# Editing a nanobody against OARD1

The target was the ADP-ribose glycohydrolase OARD1.

Target sequence: MAGSPNEDSEGSRITYVKGDLFACPQTDSLVHCISEDCRMGAGIAVLFKKKFGGVQELLNQQKKSGEVAVLKRDGRYIYYLITKKRASHKPTYENLRKSLEAMKSHCLKNGVTDLSMPRIGCGLDRLQWENVSAIIEEVFEATDIRITVYTL

Starting nanobody, numbered sequentially like the target: QVQLQESGGGLVQPGGSLRLSCAASGDDISDFRMGWYRQAPGHQRELVAVKRSGRTASYTESVKGRFTISRDNARKMVYLQMNSLKPEDTAVYYCNAVGREYVGYYLPAKDYWGQGTQVTVSS

Predicted complex (target, then binder):
Amino acid sequence: MAGSPNEDSEGSRITYVKGDLFACPQTDSLVHCISEDCRMGAGIAVLFKKKFGGVQELLNQQKKSGEVAVLKRDGRYIYYLITKKRASHKPTYENLRKSLEAMKSHCLKNGVTDLSMPRIGCGLDRLQWENVSAIIEEVFEATDIRITVYTL
Amino acid sequence: QVQLQESGGGLVQPGGSLRLSCAASGDDISDFRMGWYRQAPGHQRELVAVKRSGRTASYTESVKGRFTISRDNARKMVYLQMNSLKPEDTAVYYCNAVGREYVGYYLPAKDYWGQGTQVTVSS
């Protein structure tokens, strides 16, 4: 079976695209990580805040680390993985996994089939992408949800 | 490029049924995510259903069990069968297609939209 490597490749859920995350299809749901206080004061979170607003709407959801806050925007969802208590804290892989599980559940309930995201948890939050990507693959392996990761 | 044209909208009483059609022209749609979205006056656009060839369809919760999306790739048609219609289903319904190009690396996928067809559910 040396001539059939694409079965393993076809099992991969994540596609990598060079480009601006916000140029993704307007029907893709978006994902990034924030703290419980919803400050969104640094990194890509600033761009999410500018583009989608909704800070009070997110605060009103009262989500804790390991959960997900959600905005509904023009036929798609903007997912805010809550991975730490305060903006100055660091997330854990455990809370990231829990937040991803919560997001998966919301996706399946609401008909979401495509997610676009940056390398979540890896910029200012300093998680390692090889570990984060492995968690994403594990959480979503039993679903038909396609994930696109945007890199600059 | 893909152009999409919806048809089949109209006025129907609560509890009634309608079948929407979406005719695609241009590129083959076999590998595209096809979908139906709706927008009522004063509301944001809302997902209704999506379908990729060979995959289970996905639906927003409020239409599960009542609406069915289907595709005929050979005829380049996408359908939405709407049963047990309710006044809150009143909206303009849009056909949507999403496709991705590969040119040695993946380009961002593109959305294509129809012009919409009005569905009105009222007594």

All structures and binding outcomes here were computed, and none was measured.

## 1. R55G+R100Y

When R55G+R100Y was introduced into the starting binder, predicted binding tightened. In CDR2, R55 had paired with target D144 but sat near the like-charged target R146. Glycine removed both the attraction and the possible repulsion, and binder T56 gained a hydrogen bond to D144. In CDR3, position 100 traded a hydrogen bond to target T148 for packing against target S4 and P5, while binder Y106 also reached S4. Either edit could have helped, and both were carried into the new parent.

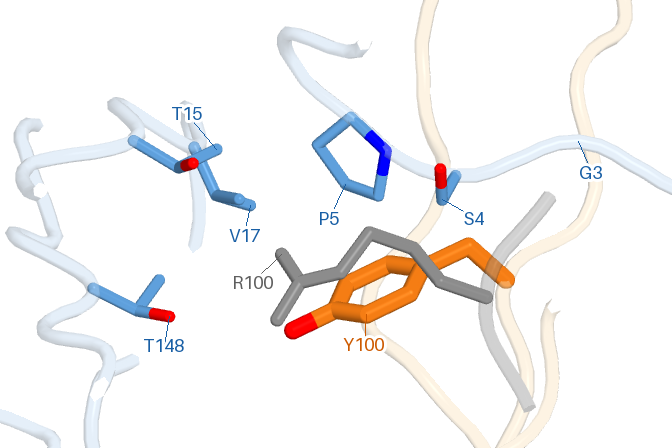
R100Y near target S4, P5 and T148, with the old side chain gray, the new one orange and target residues blue. The close-ups each come from a single predicted structure, whose polar contacts are dashed; the text follows the consensus of the predictions, so the two can differ.

## 2. R33Y+S58P

R33Y+S58P was evaluated for its effect on binding, and the prediction was strongly unfavorable. The mutant could not be placed reliably on the target. In the parent, R33 of CDR1 hydrogen-bonded to target T27 and formed salt bridges with target D28 and D114, which a neutral tyrosine cannot do. Proline may also have distorted CDR2 where S58 rested against target G111.

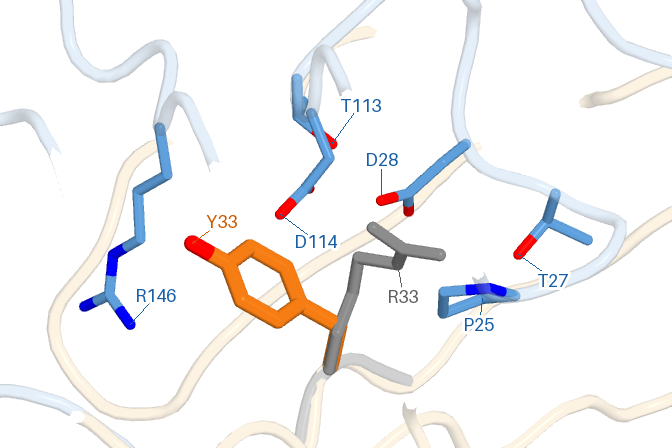
R33Y laid onto the parent's pose, near target T27, D28 and D114.

## 3. R52K+D111M

Computationally, the binder carrying R52K+D111M bound far less well than the parent. Its pose was uncertain, leaving only the old contacts to reason from. R52 in CDR2 had formed a salt bridge with target D114 and lain against target R146. Lysine keeps the charge but lacks arginine's flat, hydrogen-bonding guanidinium. In CDR3, methionine could not replace the hydrogen bonds from D111 to target T27 and the Q26 backbone.

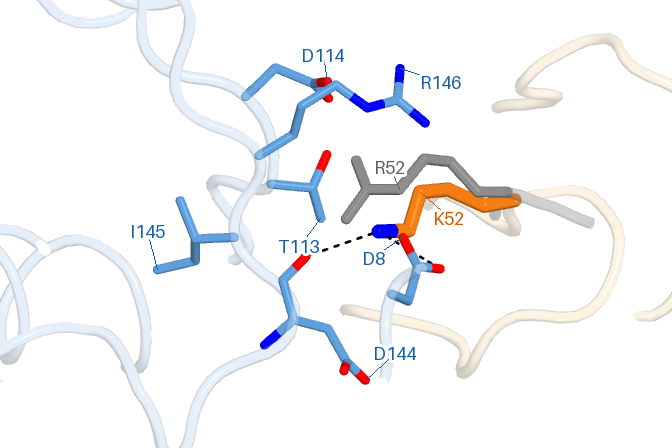
R52K among target T113, D114, D144 and R146.

## 4. R33F+Y59S

The binder was altered by R33F+Y59S, and its predicted grip loosened sharply. No dependable complex emerged. Phenylalanine offers neither charge nor hydrogen bonds to the acidic patch that binder R33 had served. Y59 in CDR2 had only grazed target K109, N110 and G111, so I suspected the lost arginine more, although the tyrosine might have supported the binder's own fold.

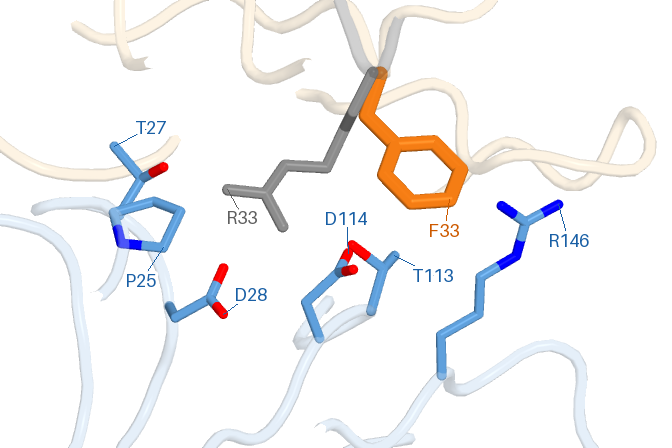
R33F superimposed on the parent's pose, beside target T27, D28 and D114.

## 5. R52E+T56Y

Of the two, the parent and the R52E+T56Y mutant, the better predicted binder was the parent, by a wide margin. The mutant's position was unresolved. Glutamate would put a negative charge where binder R52 had paired with target D114, and any attraction to target R146 apparently did not compensate. Next door in CDR2, a bulky tyrosine replaced the threonine that had hydrogen-bonded to target D144.

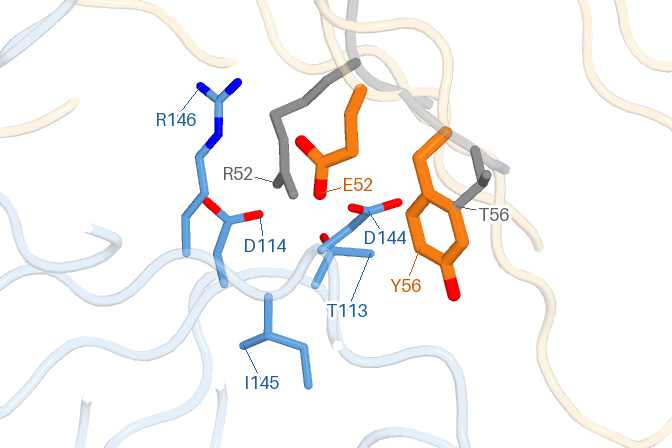
R52E+T56Y laid onto the parent's pose, near target D114, D144 and R146.

## 6. R52N+Y106L

Put simply, R52N+Y106L made the binder stick much less tightly in the prediction, with no trustworthy pose. Asparagine is polar, but too short and uncharged to reproduce the salt bridge from binder R52 to target D114. In CDR3, Y106 had touched target S4 and P5 and hydrogen-bonded to the S4 backbone, whereas leucine has neither ring nor hydroxyl.

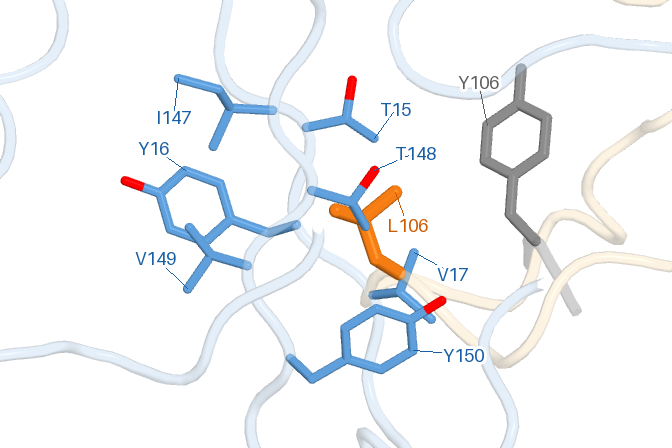
Y106L overlaid on the parent's pose, near target T15, V17 and Y150.

## 7. D27Y+R33S

With D27Y+R33S introduced, we saw far looser predicted binding and no settled docking. Binder D27 in CDR1 had made no lasting target contact, while a small serine at 33 could hardly span target T27, D28 and D114. Aromatic and small replacements for R33 had now fared alike, pointing to the missing charge, though each had come with a second edit.

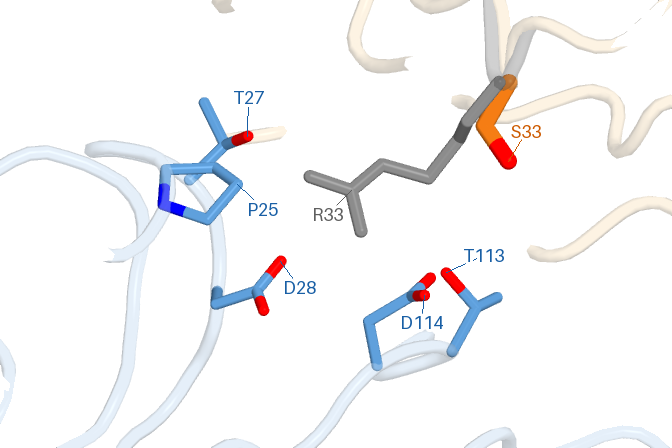
R33S laid onto the parent's pose, facing target T27, D28 and D114.

## 8. P108D+D111E

P108D+D111E was assessed for its effect on binding, and the computed call was favorable. Both edits lay in CDR3. E111 kept the aspartate's contacts with target P25, Q26 and T27 and added a hydrogen bond to the T27 backbone, plausibly through its longer reach. D108 gave up the proline's packing against target V17, while binder Y100 let go of target P5 and Y106 of target S4. The loop seemed to have resettled, so I could not credit the glutamate alone. Both edits passed into the new parent.

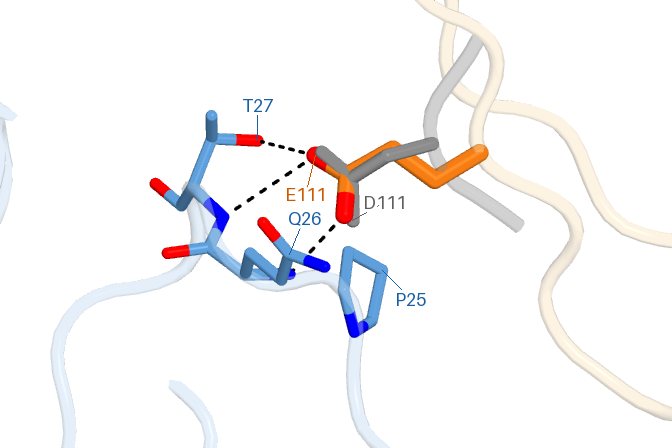
D111E alongside target P25, Q26 and T27.

## 9. V50I+Y106F

In the calculation, the binder carrying V50I+Y106F compared unfavorably with the parent. I50 in CDR2 lay against target T113 just as valine had, so its extra methyl group bought no new partner. Binder Y106 by now only brushed target K18, and phenylalanine made no steady contact. These small differences did not really explain the decline.

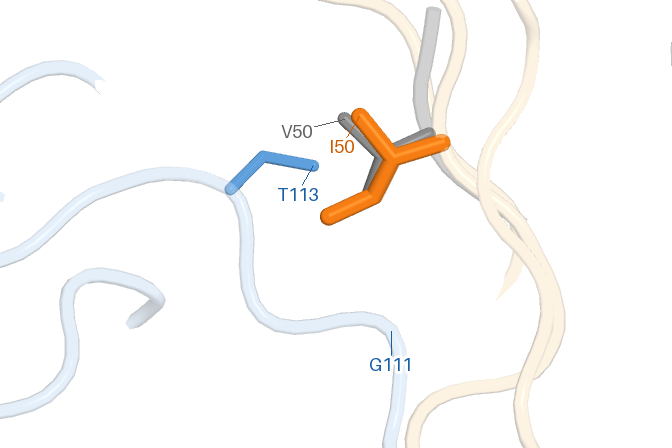
V50I next to target G111 and T113.

## 10. G54S+Y106R

The binder was changed by G54S+Y106R, and its modelled hold weakened greatly, leaving the pose in doubt. Both sites had been peripheral, with binder G54 skimming target D8 and binder Y106 skimming target K18. Serine might have restricted the CDR2 turn, or arginine might have been repelled by K18, but the contacts gave little to go on.

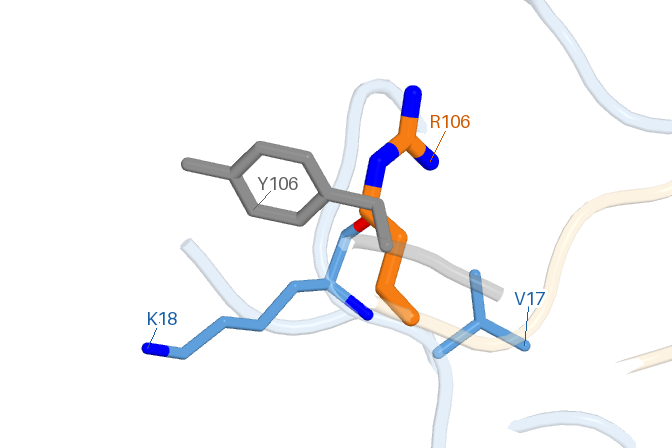
Y106R superimposed on the parent's pose, near target V17 and K18.

## 11. V98W+L107E

Between the parent and the V98W+L107E mutant, the prediction heavily favored the parent, and the mutant found no convincing placement. Both edits were in CDR3. V98 had nestled against target P25, where tryptophan may simply have been too large. L107 had lightly touched target V17, a nonpolar neighbor with little to offer a glutamate.

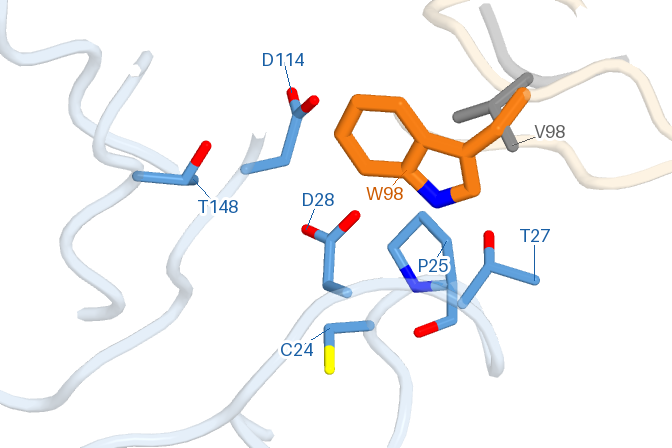
V98W laid onto the parent's pose, near target P25, T27 and D28.

## 12. R33N+R52H

In short, R33N+R52H was predicted to make the binder stick far less tightly, and its orientation became uncertain. This mutant removed both binder arginines that paired with target D114. In this parent, R52 also hydrogen-bonded to the backbone of target T113 and D144. Asparagine and a mostly neutral histidine probably lacked the reach and charge to sustain that network.

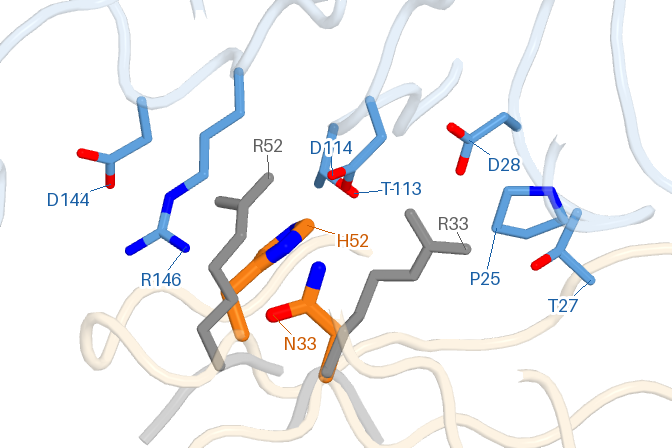
R33N+R52H overlaid on the parent's pose, around target D28, T113, D114 and D144.

## 13. L107I+E111Y

When L107I+E111Y was introduced, computed binding became much looser and the pose unreliable. The isoleucine was a conservative swap at the binder's marginal contact with target V17. The likelier cause was tyrosine at 111, since a large ring would struggle to mimic the carboxylate's hydrogen bonds to target Q26 and T27. Methionine there had also been part of a much weaker mutant.

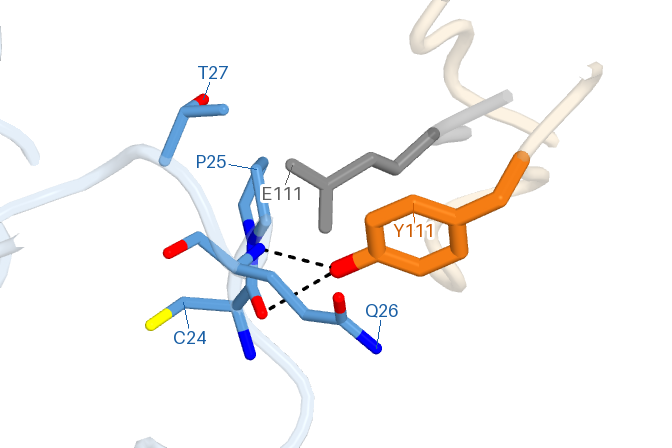
E111Y beside target P25, Q26 and T27.

## 14. R52S+Y106N

R52S+Y106N was evaluated, and the predicted effect on binding was very unfavorable, with no clear binding mode. Serine could not stand in for binder R52 across target T113, D114 and D144, whereas binder Y106 had little direct contact to lose. Even lysine at 52 had accompanied a large drop, which suggested that arginine's shape mattered along with its charge.

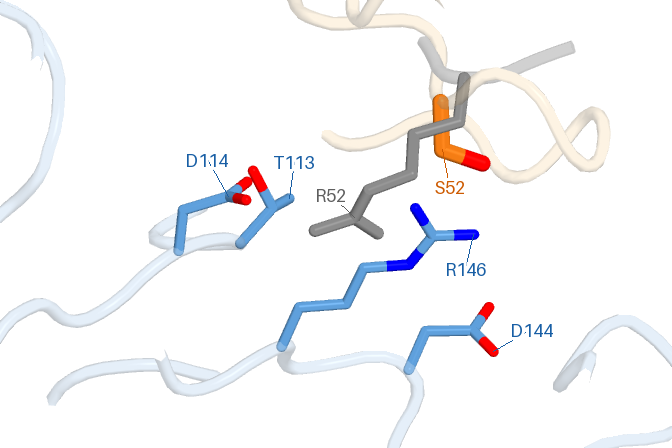
R52S laid onto the parent's pose, near target T113, D114 and D144.

## 15. T56K+Y105N

Computationally, the binder carrying T56K+Y105N bound more favorably than the parent. In CDR3, Y105 had lacked a steady partner, but N105 lay against target K18 and made a backbone-to-backbone hydrogen bond with it. Perhaps the smaller residue let the loop approach that strand. K56 lost the threonine's hydrogen bond to target D144 and found no replacement.

Elsewhere, binder Y37 met target G75, binder E46 paired with target K72, and the backbone of binder Y59 bonded to that of target G111. Binder Y100 lost a hydrogen bond to target T148, and E111 lost its bonds to target T27. With changes so widespread, neither edit could claim the gain, and both were carried forward.

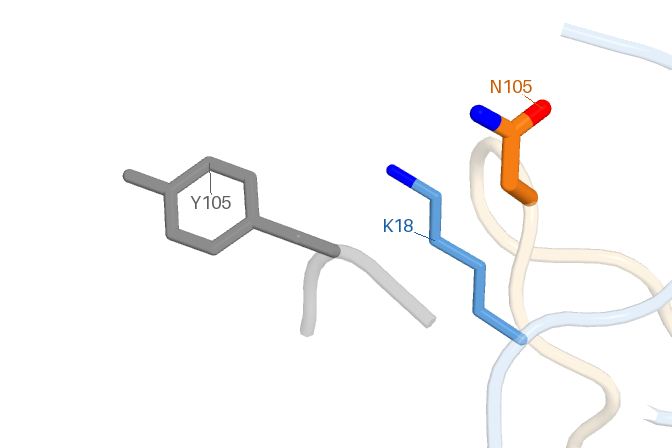
Y105N at target K18, with the old binder laid onto the new pose.

## 16. Y100R+V103R

The binder was altered by Y100R+V103R, and its predicted grip slackened greatly. Y100 in CDR3 had rested against target P25 and hydrogen-bonded to target D28. R100 instead formed salt bridges with target D28 and D114, while position 103 had no stable contact before or after. The new bridges did not explain the drop. Lost ring packing may have contributed, as may charge crowding, since binder R33 already served both aspartates in the parent.

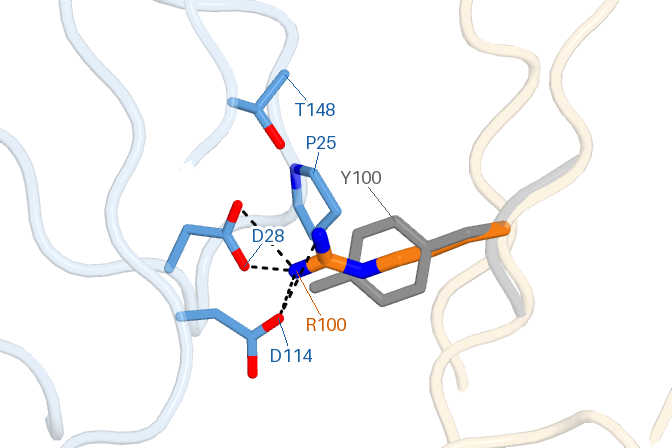
Y100R among target P25, D28, D114 and T148.

## What the predictions favor against OARD1

The best design was mutant 15, carrying R55G+T56K+R100Y+Y105N+P108D+D111E. Its modelled interface was confident, and its predicted binding far better than the starting nanobody's.

Final sequence: QVQLQESGGGLVQPGGSLRLSCAASGDDISDFRMGWYRQAPGHQRELVAVKRSGGKASYTESVKGRFTISRDNARKMVYLQMNSLKPEDTAVYYCNAVGYEYVGNYLDAKEYWGQGTQVTVSS

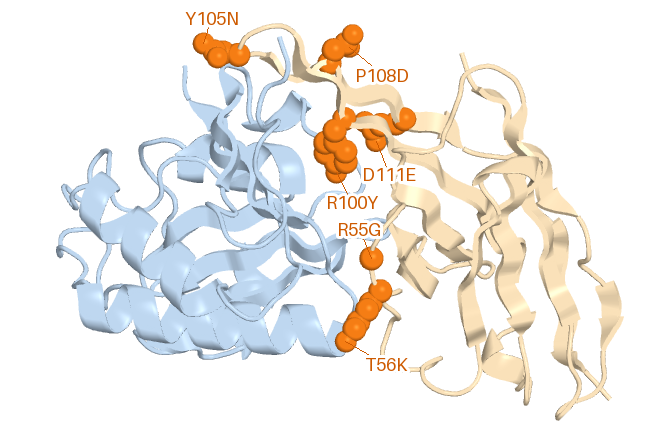
The final complex, with the target pale blue, the binder pale orange and side chains that differ from the start as orange spheres.

The predictions favored arginines at binder positions 33 and 52, with R33 serving target T27, D28 and D114, and R52 joining D114 to the nearby target backbone. Every mutant replacing either fell sharply, although no edit was tested alone.

Around target P25 and Q26, they favored a compact valine at binder 98, a tyrosine at 100 and an acidic residue at 111, with glutamate in the best design. Further along CDR3, binder Y102 and L107 covered target V17, while N105 and Y106 met target K18.

The rest of the modelled interface came from unchanged residues. Binder Y37 and W113 lay against target T27, binder Q44, R45 and E46 engaged target K72, D74 and G75, and binder L47, V50, S58 and Y59 lined target G111 and T113.

Binder positions 55, 56 and 108 could give up contacts within improved mutants. The predictions argued against losing either central arginine, putting large residues at 98 or 111, or assuming that extra salt bridges to the acidic patch would help.